# Side-chain swaps at an antibody interface with a GIY-YIG domain

The target is a GIY-YIG catalytic domain protein from Lactobacillales.

Target sequence: MATKQYFFYVLYCADHTLYTGYTVDLEARTASHNAGKGAKYTQQAKRRPVRLLYAEERPSRSLAMRAEARFKRLTRAQKEDYLFRHGLTSLSASQPLIIPLEVQDGTTEL

Starting antibody Fv, numbered sequentially along each chain: VH: QVQLQESGPGLVKPSQTLSLTCSFSGFSFSVKYISIGWIRQPSGKGLEWLAHIYSHGRKYYNPSLKSRLTISKDTSKNQVSLKITSVTAADTAVYFCAHDNPGGPYSDYWGQGTLVTVSS VL: DIQMTQSTSSLSASVGDRVTITCRASQSVVDFLNWYQQKPGKAVKLLIYYADNLQSGVPSRFSGSGSGTDYTLTISSLQQEDFATYFCQQALNTPYTFGQGTKLEIK

Predicted starting complex, target first:
């Protein structure tokens, strides 16, 4: 059986801005952005290269897209606070922070 | 199953330091993305968020009390501690610890609370 | 700090009634809004997170709605066990402030 993955994710762009998106494949999506074939925002050369900063795995497309939409509505300061609250050590961290799926159902058995 | 239990002194005299411990089971504080918070409730009143500490070590304090609060963790004992210095009668309350879900800042499991009375 | 206001401190209703409890924030909280239930002698229980997500194990008669500054908890058909105090909490910015609570009394 194929296990489907659904991610809300955040990229750190070369111009120090953040890009927020949804994907089923973090590596493929990040590579697409860097190739200039991603979103219109990252097609501008000043924003590339991008790197994956943060992602949350969600149990469905709908839940991942809702998390993306909430994050997009935050100010830059609120976005940074969100990321730090979820465990990001710095915006310069060498490894992306990826939050595993089990954190989203709220049950006691986690 | 996640369980949290607060322990504290019951009675503390004014100007002393109040020390509280949250002991927990059913999860490990060595797991990334976990946080434990402290909330208090004076008798017949609302809830006041005090502090929380993340498993990765970040600490957040209510600014109105920040100079008096210290939160710390002991991962090997599955404990989180809170200290409040220079207590007054205004610090009399039930003190709760709570587990925040890693998927967001919402407190999905709470302890039963422990009453602390500040009285001479 | 973001202030959370629950305009009704106490509410009486009968079993079977539809009950709404409101919560207003002093600024937009972007759906970072949680609802909790507190009963005497019991641990506080999370009902709703992110404005409208029902916590696992919470009966489906509970629902959340709203956006921006105005949020609502609804109990579609009040049961005897729903006698409790209900708190909203914003979780957008520290300090994570609570509303003052709405005590639901069953007639």
């Amino acid at each position: 059986m194929a296990t489907k993955q659904y991610f809300f994710y955040v990229l750190y762009c070369a111009d120090h801005t953040l890009y927020t998106g949804y994907t089923v494949d973090l590596e493929a999506r990040t590579a697409s952005h860097n190739a200039g074939k991603g979103a219109k925002y990252t097609q501008q050369a000043k924003r590339r290269p991008v790197r994956l900063l943060y992602a949350e795995e969600r149990p469905s497309r709908s839940l991942a897209m809702r998390a993306e939409a909430r994050f997009k509505r935050l100010t830059r300061a609120q976005k940074e606070d969100y990321l730090f609250r979820h465990g990001l050590t710095s915006l310069s961290a060498s490894q992306p922070l990826i939050i595993p799926l089990e954190v989203q159902d709220g049950t006691t058995e986690l | 199953q996640v369980q949290l239990q607060e322990s504290g002194p019951g009675l503390v005299k004014p100007s002393q330091t109040l020390s509280l411990t949250c002991s927990f089971s059913g999860f490990s504080f060595s797991v990334k993305y976990i946080s434990i918070g402290w909330i208090r409730q004076p008798s017949g009143k609302g809830l006041e968020w005090l502090a929380h500490i993340y498993s990765h070590g970040r600490k957040y304090y209510n600014p109105s009390l920040k100079s008096r609060l210290t939160i710390s963790k002991d991962t090997s004992k599955n404990q989180v501690s809170l200290k409040i210095t220079s207590v007054t009668a205004a610090d009399t309350a039930v003190y709760f610890c709570a587990h925040d879900n890693p998927g967001g800042p919402y407190s999905d499991y709470w302890g039963q609370g422990t009453l602390v009375t500040v009285s001479s | 700090d973001i202030q959370m206001t629950q305009s009704t401190s106490s509410l009486s209703a009968s079993v079977g009634d539809r009950v709404t409890i409101t919560c207003r924030a002093s600024q937009s909280v972007v759906d970072f809004l949680n609802w909790y239930q507190q009963k005497p002698g019991k641990a506080v229980k999370l009902l709703i997170y992110y404005a409208d997500n029902l916590q696992s194990g919470v009966p489906s008669r509970f629902s959340g709605s709203g956006s921006g500054t105005d949020y609502t908890l609804t109990i579609s058909s009040l049961q005897q066990e729903d006698f409790a105090t209900y708190f909203c909490q914003q979780a957008l910015n520290t300090p994570y402030t609570f509303g003052q609570g709405t005590k639901l009394e069953i007639k």

All structures and outcomes here are computed, with each verdict resting on a prediction model's score for the interface rather than on an experiment.

## The CDR2 loops and nearby heavy-chain positions

Trial 1 swaps heavy-chain Arg58→Trp in CDR-H2, and predicted affinity decreases sharply. The arginine rests against target Phe84 and hydrogen-bonds to the backbone of target Thr89. With tryptophan, the model finds no reliable arrangement of the complex, perhaps because a rigid double ring cannot follow arginine's slender reach. The starting antibody remains the working design, the one that receives the next swap.

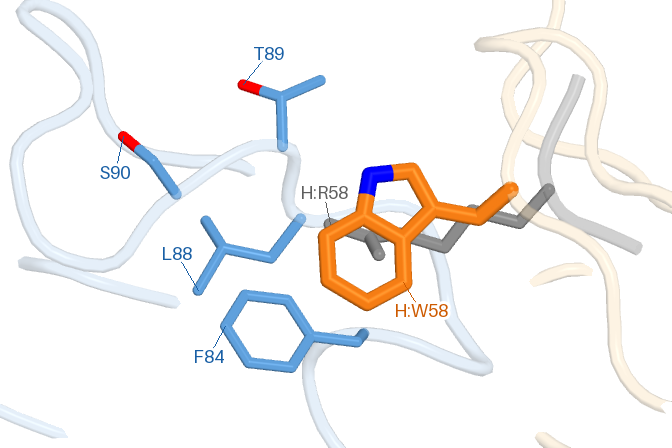
Heavy-chain Arg58→Trp, with the old side chain gray, the new one orange, and target Phe84, Leu88, Thr89 and Ser90 blue. Only one of the repeated predictions is pictured each time, with dashes for its possible hydrogen bonds; the text goes by what most predictions agree on, which may be fewer bonds.

Trial 2 combines heavy-chain Arg58→Met with light-chain Asn53→Tyr and Leu92→Phe, and ranks far lower. Beforehand, Asn53 grazes target Leu63 and Arg66, and Leu92 lies against target Gln78. The new complex is too uncertain to read, so no single swap can be blamed.

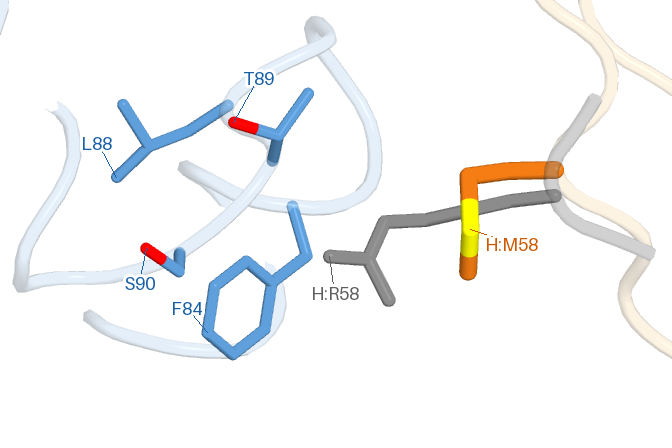
Heavy-chain Arg58→Met, overlaid on the earlier design's pose, near target Phe84 and Thr89.

Trial 3, light-chain Gln55→Arg in CDR-L2, leaves predicted affinity about level. Glutamine hydrogen-bonds to the backbone of target Gly106, whereas arginine finds no lasting partner. That bond appears dispensable, but the swap is not kept.

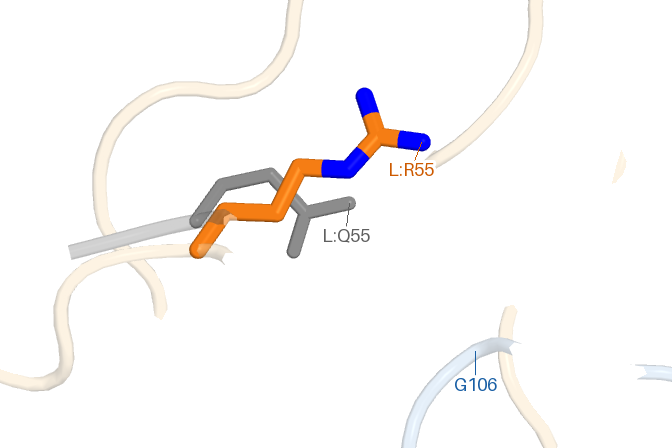
Light-chain Gln55→Arg beside target Gly106.

In trial 4, heavy-chain Asp108→Leu in CDR-H3, predicted affinity increases. Aspartate only brushes target Gly106, while leucine settles against target Asp105. Removing a negative charge near an acidic residue plausibly allows closer packing. Heavy-chain Tyr60 also gains a hydrogen bond to target Asp81, and heavy-chain Asn101 meets target Gln104. Leu108 enters the working design.

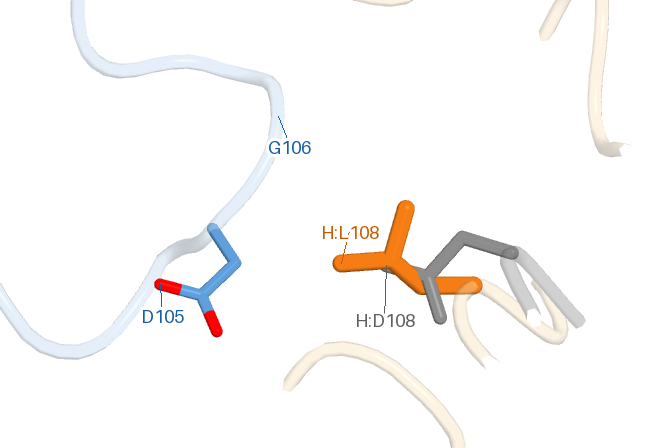
Heavy-chain Asp108→Leu with target Asp105 and Gly106.

Trial 5 makes heavy-chain Tyr33→Ile and Arg58→Phe together with light-chain Ser56→His, and is inferior by the score. In CDR-H1, Tyr33 covers target Ile99, Pro100 and Val103, but isoleucine contacts target Leu110 instead. Phe58 lies against target Phe84 and Thr89, and His56 skims target Thr107 where serine had no stable contact. Leaving the hydrophobic patch may be costly, though the three effects cannot be separated.

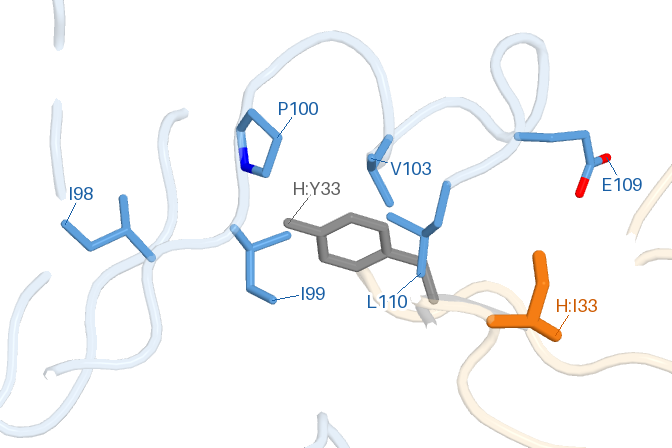
Heavy-chain Tyr33→Ile with target Ile99, Pro100, Val103 and Leu110.

Trial 6, heavy-chain Tyr60→His in CDR-H2, ranks about the same. Tyrosine hydrogen-bonds to target Asp81 and packs against both it and target Arg85, while the shorter histidine hardly reaches Asp81. The contacts do not explain why this loss is tolerated. Tyr60 stays.

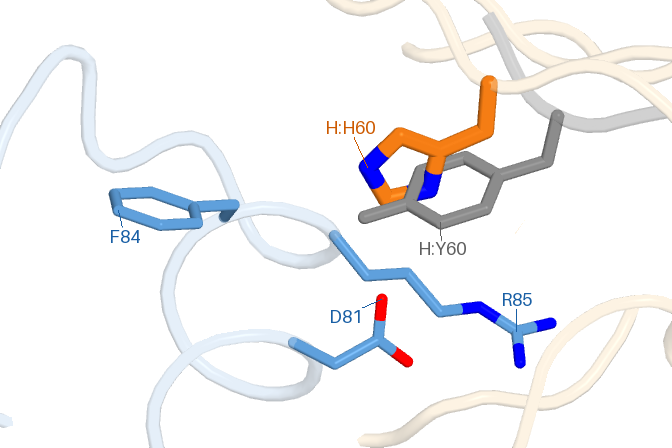
Heavy-chain Tyr60→His near target Asp81, Phe84 and Arg85.

## The light-chain loops and the target's arginines

With light-chain Asn53→Lys in CDR-L2, trial 7 ranks lower. The neutral asparagine sits at the fringe of target Leu63 and Arg66. Lysine brings a positive charge close to that arginine, making repulsion a likely cause. Heavy-chain Asn101 also loses its contact with target Gln104.

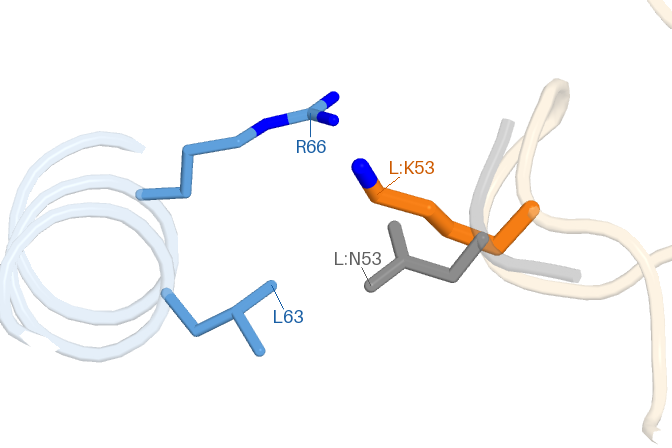
Light-chain Asn53→Lys beside target Leu63 and Arg66.

Trial 8 swaps light-chain Tyr50→Gln in the same loop, and predicted affinity decreases. Tyrosine lies against target Arg70, whereas glutamine only grazes target Arg58 and Arg70. An aromatic ring offers arginine a broad, flat surface that glutamine probably cannot replace. Heavy-chain Asn101 again parts from target Gln104.

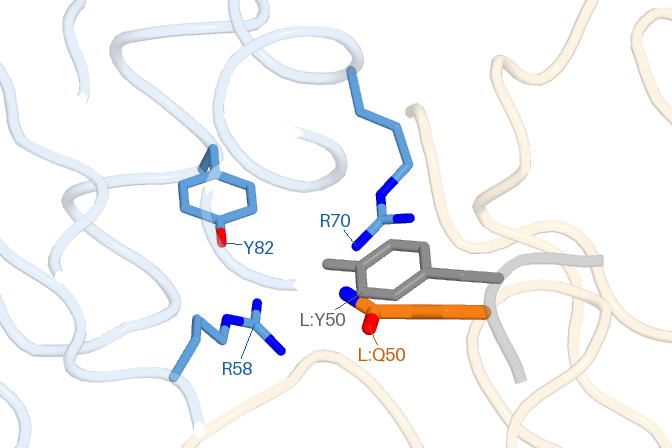
Light-chain Tyr50→Gln with target Arg58, Arg70 and Tyr82.

Trial 9, light-chain Tyr96→Gln in CDR-L3, is superior by the score. Tyrosine both packs against and hydrogen-bonds to target Arg85. Glutamine scarcely reaches that residue, and heavy-chain Pro105 loses contact with it too. These losses do not account for the gain. Gln96 joins Leu108 in the working design.

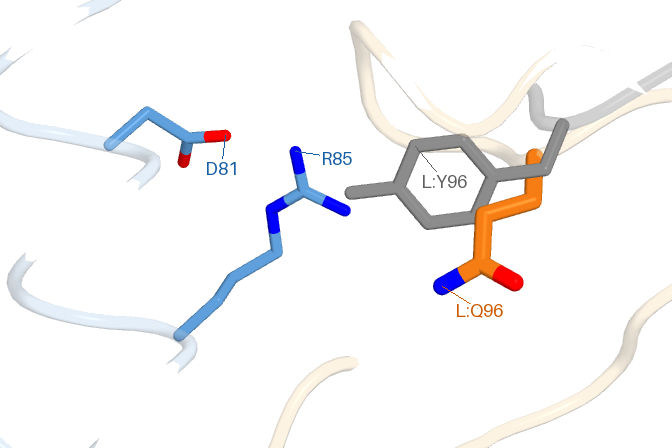
Light-chain Tyr96→Gln near target Asp81 and Arg85.

## CDR-H3 and its light-chain neighbours

Trial 10, heavy-chain Asn101→Gln, ranks lower. Both amides rest against target Gln104 and Asp105, and the longer glutamine adds hydrogen bonds to the backbone of target Val103 and Gln104. Heavy-chain Tyr109 gains a bond to target Gly106, but heavy-chain Leu108 comes away from target Asp105. The added bonds may not repay the lost packing.

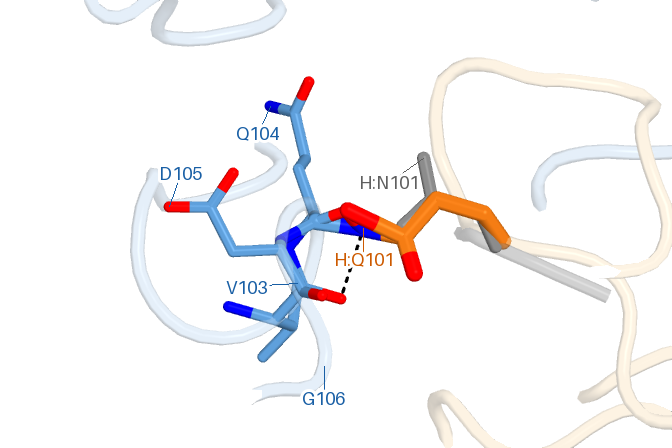
Heavy-chain Asn101→Gln with target Val103, Gln104, Asp105 and Gly106.

Trial 11 joins heavy-chain Pro102→Asp to light-chain Val30→Ile and Gln96→Tyr, and predicted affinity decreases greatly. Proline packs against target Val103, whereas aspartate lands near the like-charged target Glu102. Ile30 keeps only one of valine's two partners, target Arg73, and Tyr96 regains its bond to target Arg85. The antibody shifts, and heavy-chain Phe29 and Tyr33 also lose Val103. Charge repulsion may contribute.

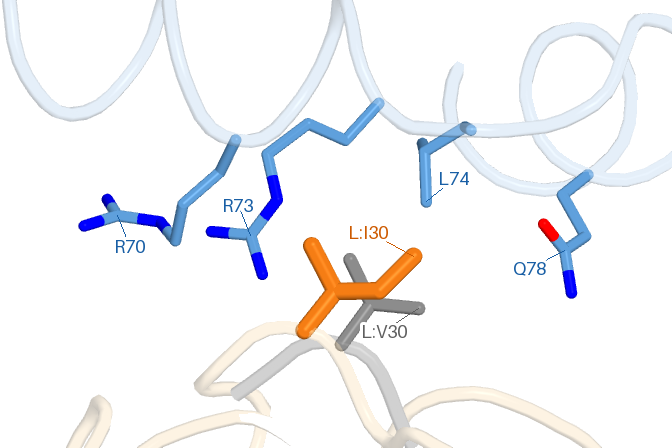
Light-chain Val30→Ile among target Arg70, Arg73, Leu74 and Gln78.

Trial 12 makes light-chain Val30→Ile alone, in CDR-L1, and the ranking is essentially unchanged. Valine contacts target Arg73 and Leu74, and isoleucine only Arg73, while light-chain Asn93 gains a hydrogen bond to target Gln78. The swap is not kept, and seems an unlikely cause of the drop in trial 11.

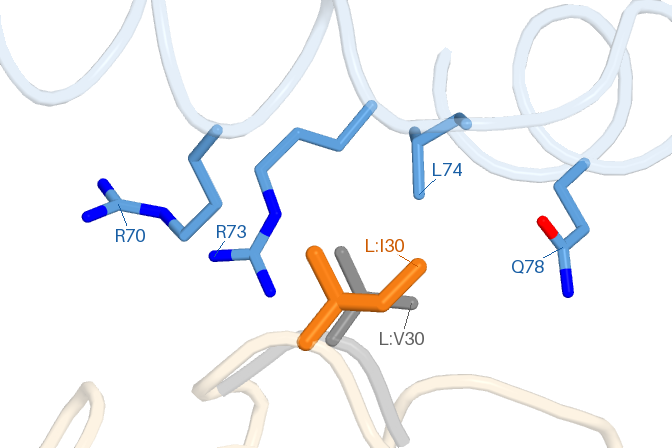
Light-chain Val30→Ile with target Arg73 and Leu74.

Trial 13 combines heavy-chain Tyr54→Phe and Pro102→Asp with light-chain Val30→Ile, and is far inferior by the score. In CDR-H2, Phe54 extends tyrosine's contact with target Arg85 to His86 and Gly87, while Ile30 again gives up target Leu74. Asp102 once more trades target Val103 for a place near target Glu102. The pose moves, separating heavy-chain Asn101 and Leu108 from target Gln104 and Asp105.

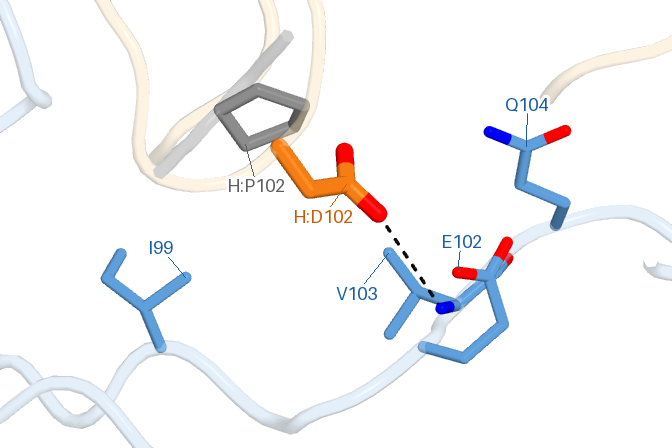
Heavy-chain Pro102→Asp with target Ile99, Glu102, Val103 and Gln104.

Trial 14 isolates heavy-chain Pro102→Asp, and predicted affinity decreases steeply. Proline's packing on target Val103 gives way to glancing contact with target Ile99 and Val103. Heavy-chain Gly103 and Gly104 lose their backbone hydrogen bonds to target Arg58 and His86, although some contacts form elsewhere. This swap could explain trials 11 and 13. No close approach to target Glu102 appears here, so in this version of the loop the loss of proline's rigidity and packing may matter more than repulsion.

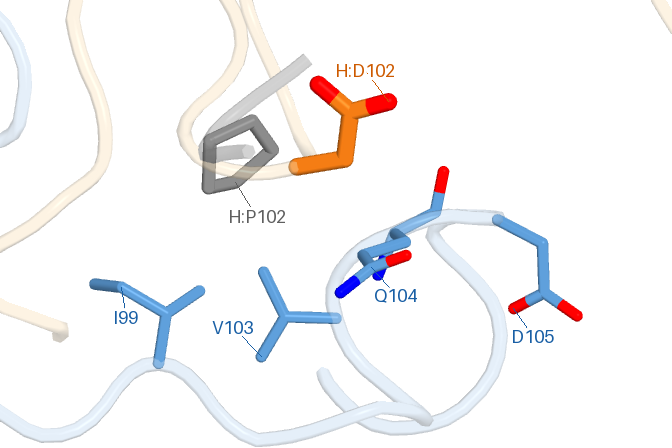
Heavy-chain Pro102→Asp near target Ile99, Val103, Gln104 and Asp105.

Trial 15 brings together heavy-chain Leu108→Val and light-chain Asp52→Leu and Leu92→Phe, and ranks much lower. The shorter Val108 no longer reaches target Asp105, and Leu52 cannot form aspartate's salt bridge with target Arg66. Phe92 meets target Leu74, giving up contact with target Gln78 and a backbone hydrogen bond to target Arg85. The pose shifts and heavy-chain Asp100 gains a salt bridge with Arg85, apparently too little compensation. Any of the three swaps could be responsible.

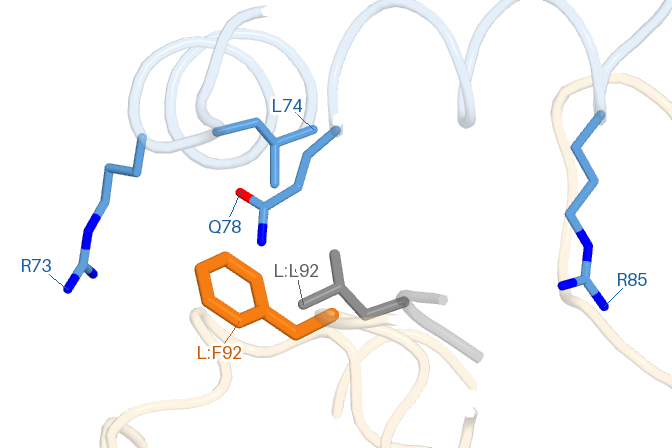
Light-chain Leu92→Phe with target Arg73, Leu74, Gln78 and Arg85.

Trial 16 combines heavy-chain Pro102→Asp and Pro105→Phe with light-chain Gln96→Tyr, and predicted affinity increases. In a shifted pose, position 102 leaves target Val103, and its aspartate forms a salt bridge with target Arg58 and hydrogen bonds with target His86, despite lying near target Glu56. Where Pro105 touched only His86, Phe105 spans target Tyr82, Arg85 and His86. Tyr96 again packs against and bonds to Arg85.

The contrast with trial 11 suggests that Phe105 helps seat the loop where aspartate has partners, but that swap is never tested alone. All three enter the working design.

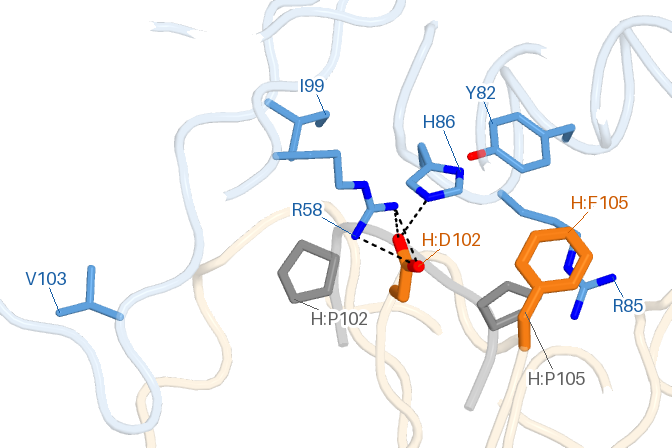
Heavy-chain Pro102→Asp and Pro105→Phe with target Arg58, Tyr82, Arg85 and His86.

## The whole interface

The design from trial 16 is the best overall, ranking far higher than the start, with a confidently predicted interface. It carries heavy-chain Pro102→Asp, Pro105→Phe and Asp108→Leu, while light-chain position 96 is back to its original tyrosine.

Final design: VH: QVQLQESGPGLVKPSQTLSLTCSFSGFSFSVKYISIGWIRQPSGKGLEWLAHIYSHGRKYYNPSLKSRLTISKDTSKNQVSLKITSVTAADTAVYFCAHDNDGGFYSLYWGQGTLVTVSS VL: DIQMTQSTSSLSASVGDRVTITCRASQSVVDFLNWYQQKPGKAVKLLIYYADNLQSGVPSRFSGSGSGTDYTLTISSLQQEDFATYFCQQALNTPYTFGQGTKLEIK

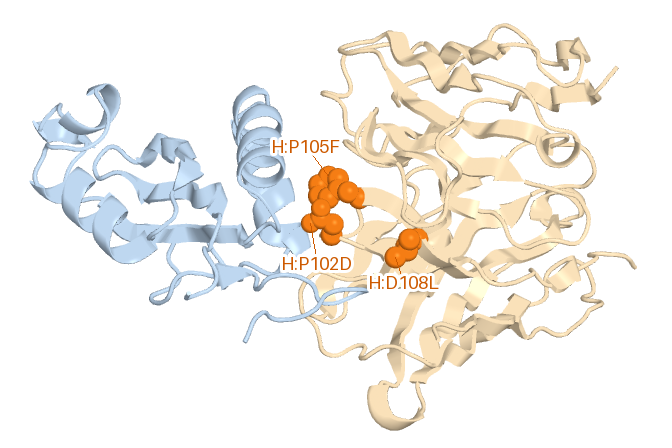
The final complex, with the target pale blue, the antibody pale orange and the side chains that differ from the start as orange spheres.

The predictions favor a binder that surrounds target Arg85 and His86 with aromatic rings and hydrogen bonds, supplied here by heavy-chain Tyr33, Tyr54, Tyr60 and Phe105, the CDR-H3 backbone and light-chain Tyr96. Not every ring seems essential, since Tyr60 and Tyr96 are replaceable in earlier designs. Along the target helix bearing Arg66, Arg70 and Arg73, the favored surface is acidic and aromatic: light-chain Asp31 and Asp52 form salt bridges, while Phe32 and Tyr50 provide packing.

On the heavy chain, the predictions prefer arginine at 58 beside target Phe84, asparagine over glutamine at 101, and leucine over aspartate at 108. They disfavor tryptophan at heavy-chain 58, a positive charge beside target Arg66, and loss of the ring at light-chain 50. Aspartate at heavy-chain 102 is favored only alongside both heavy-chain Phe105 and light-chain Tyr96, where it reaches target Arg58 and His86; otherwise, proline is the better predicted choice.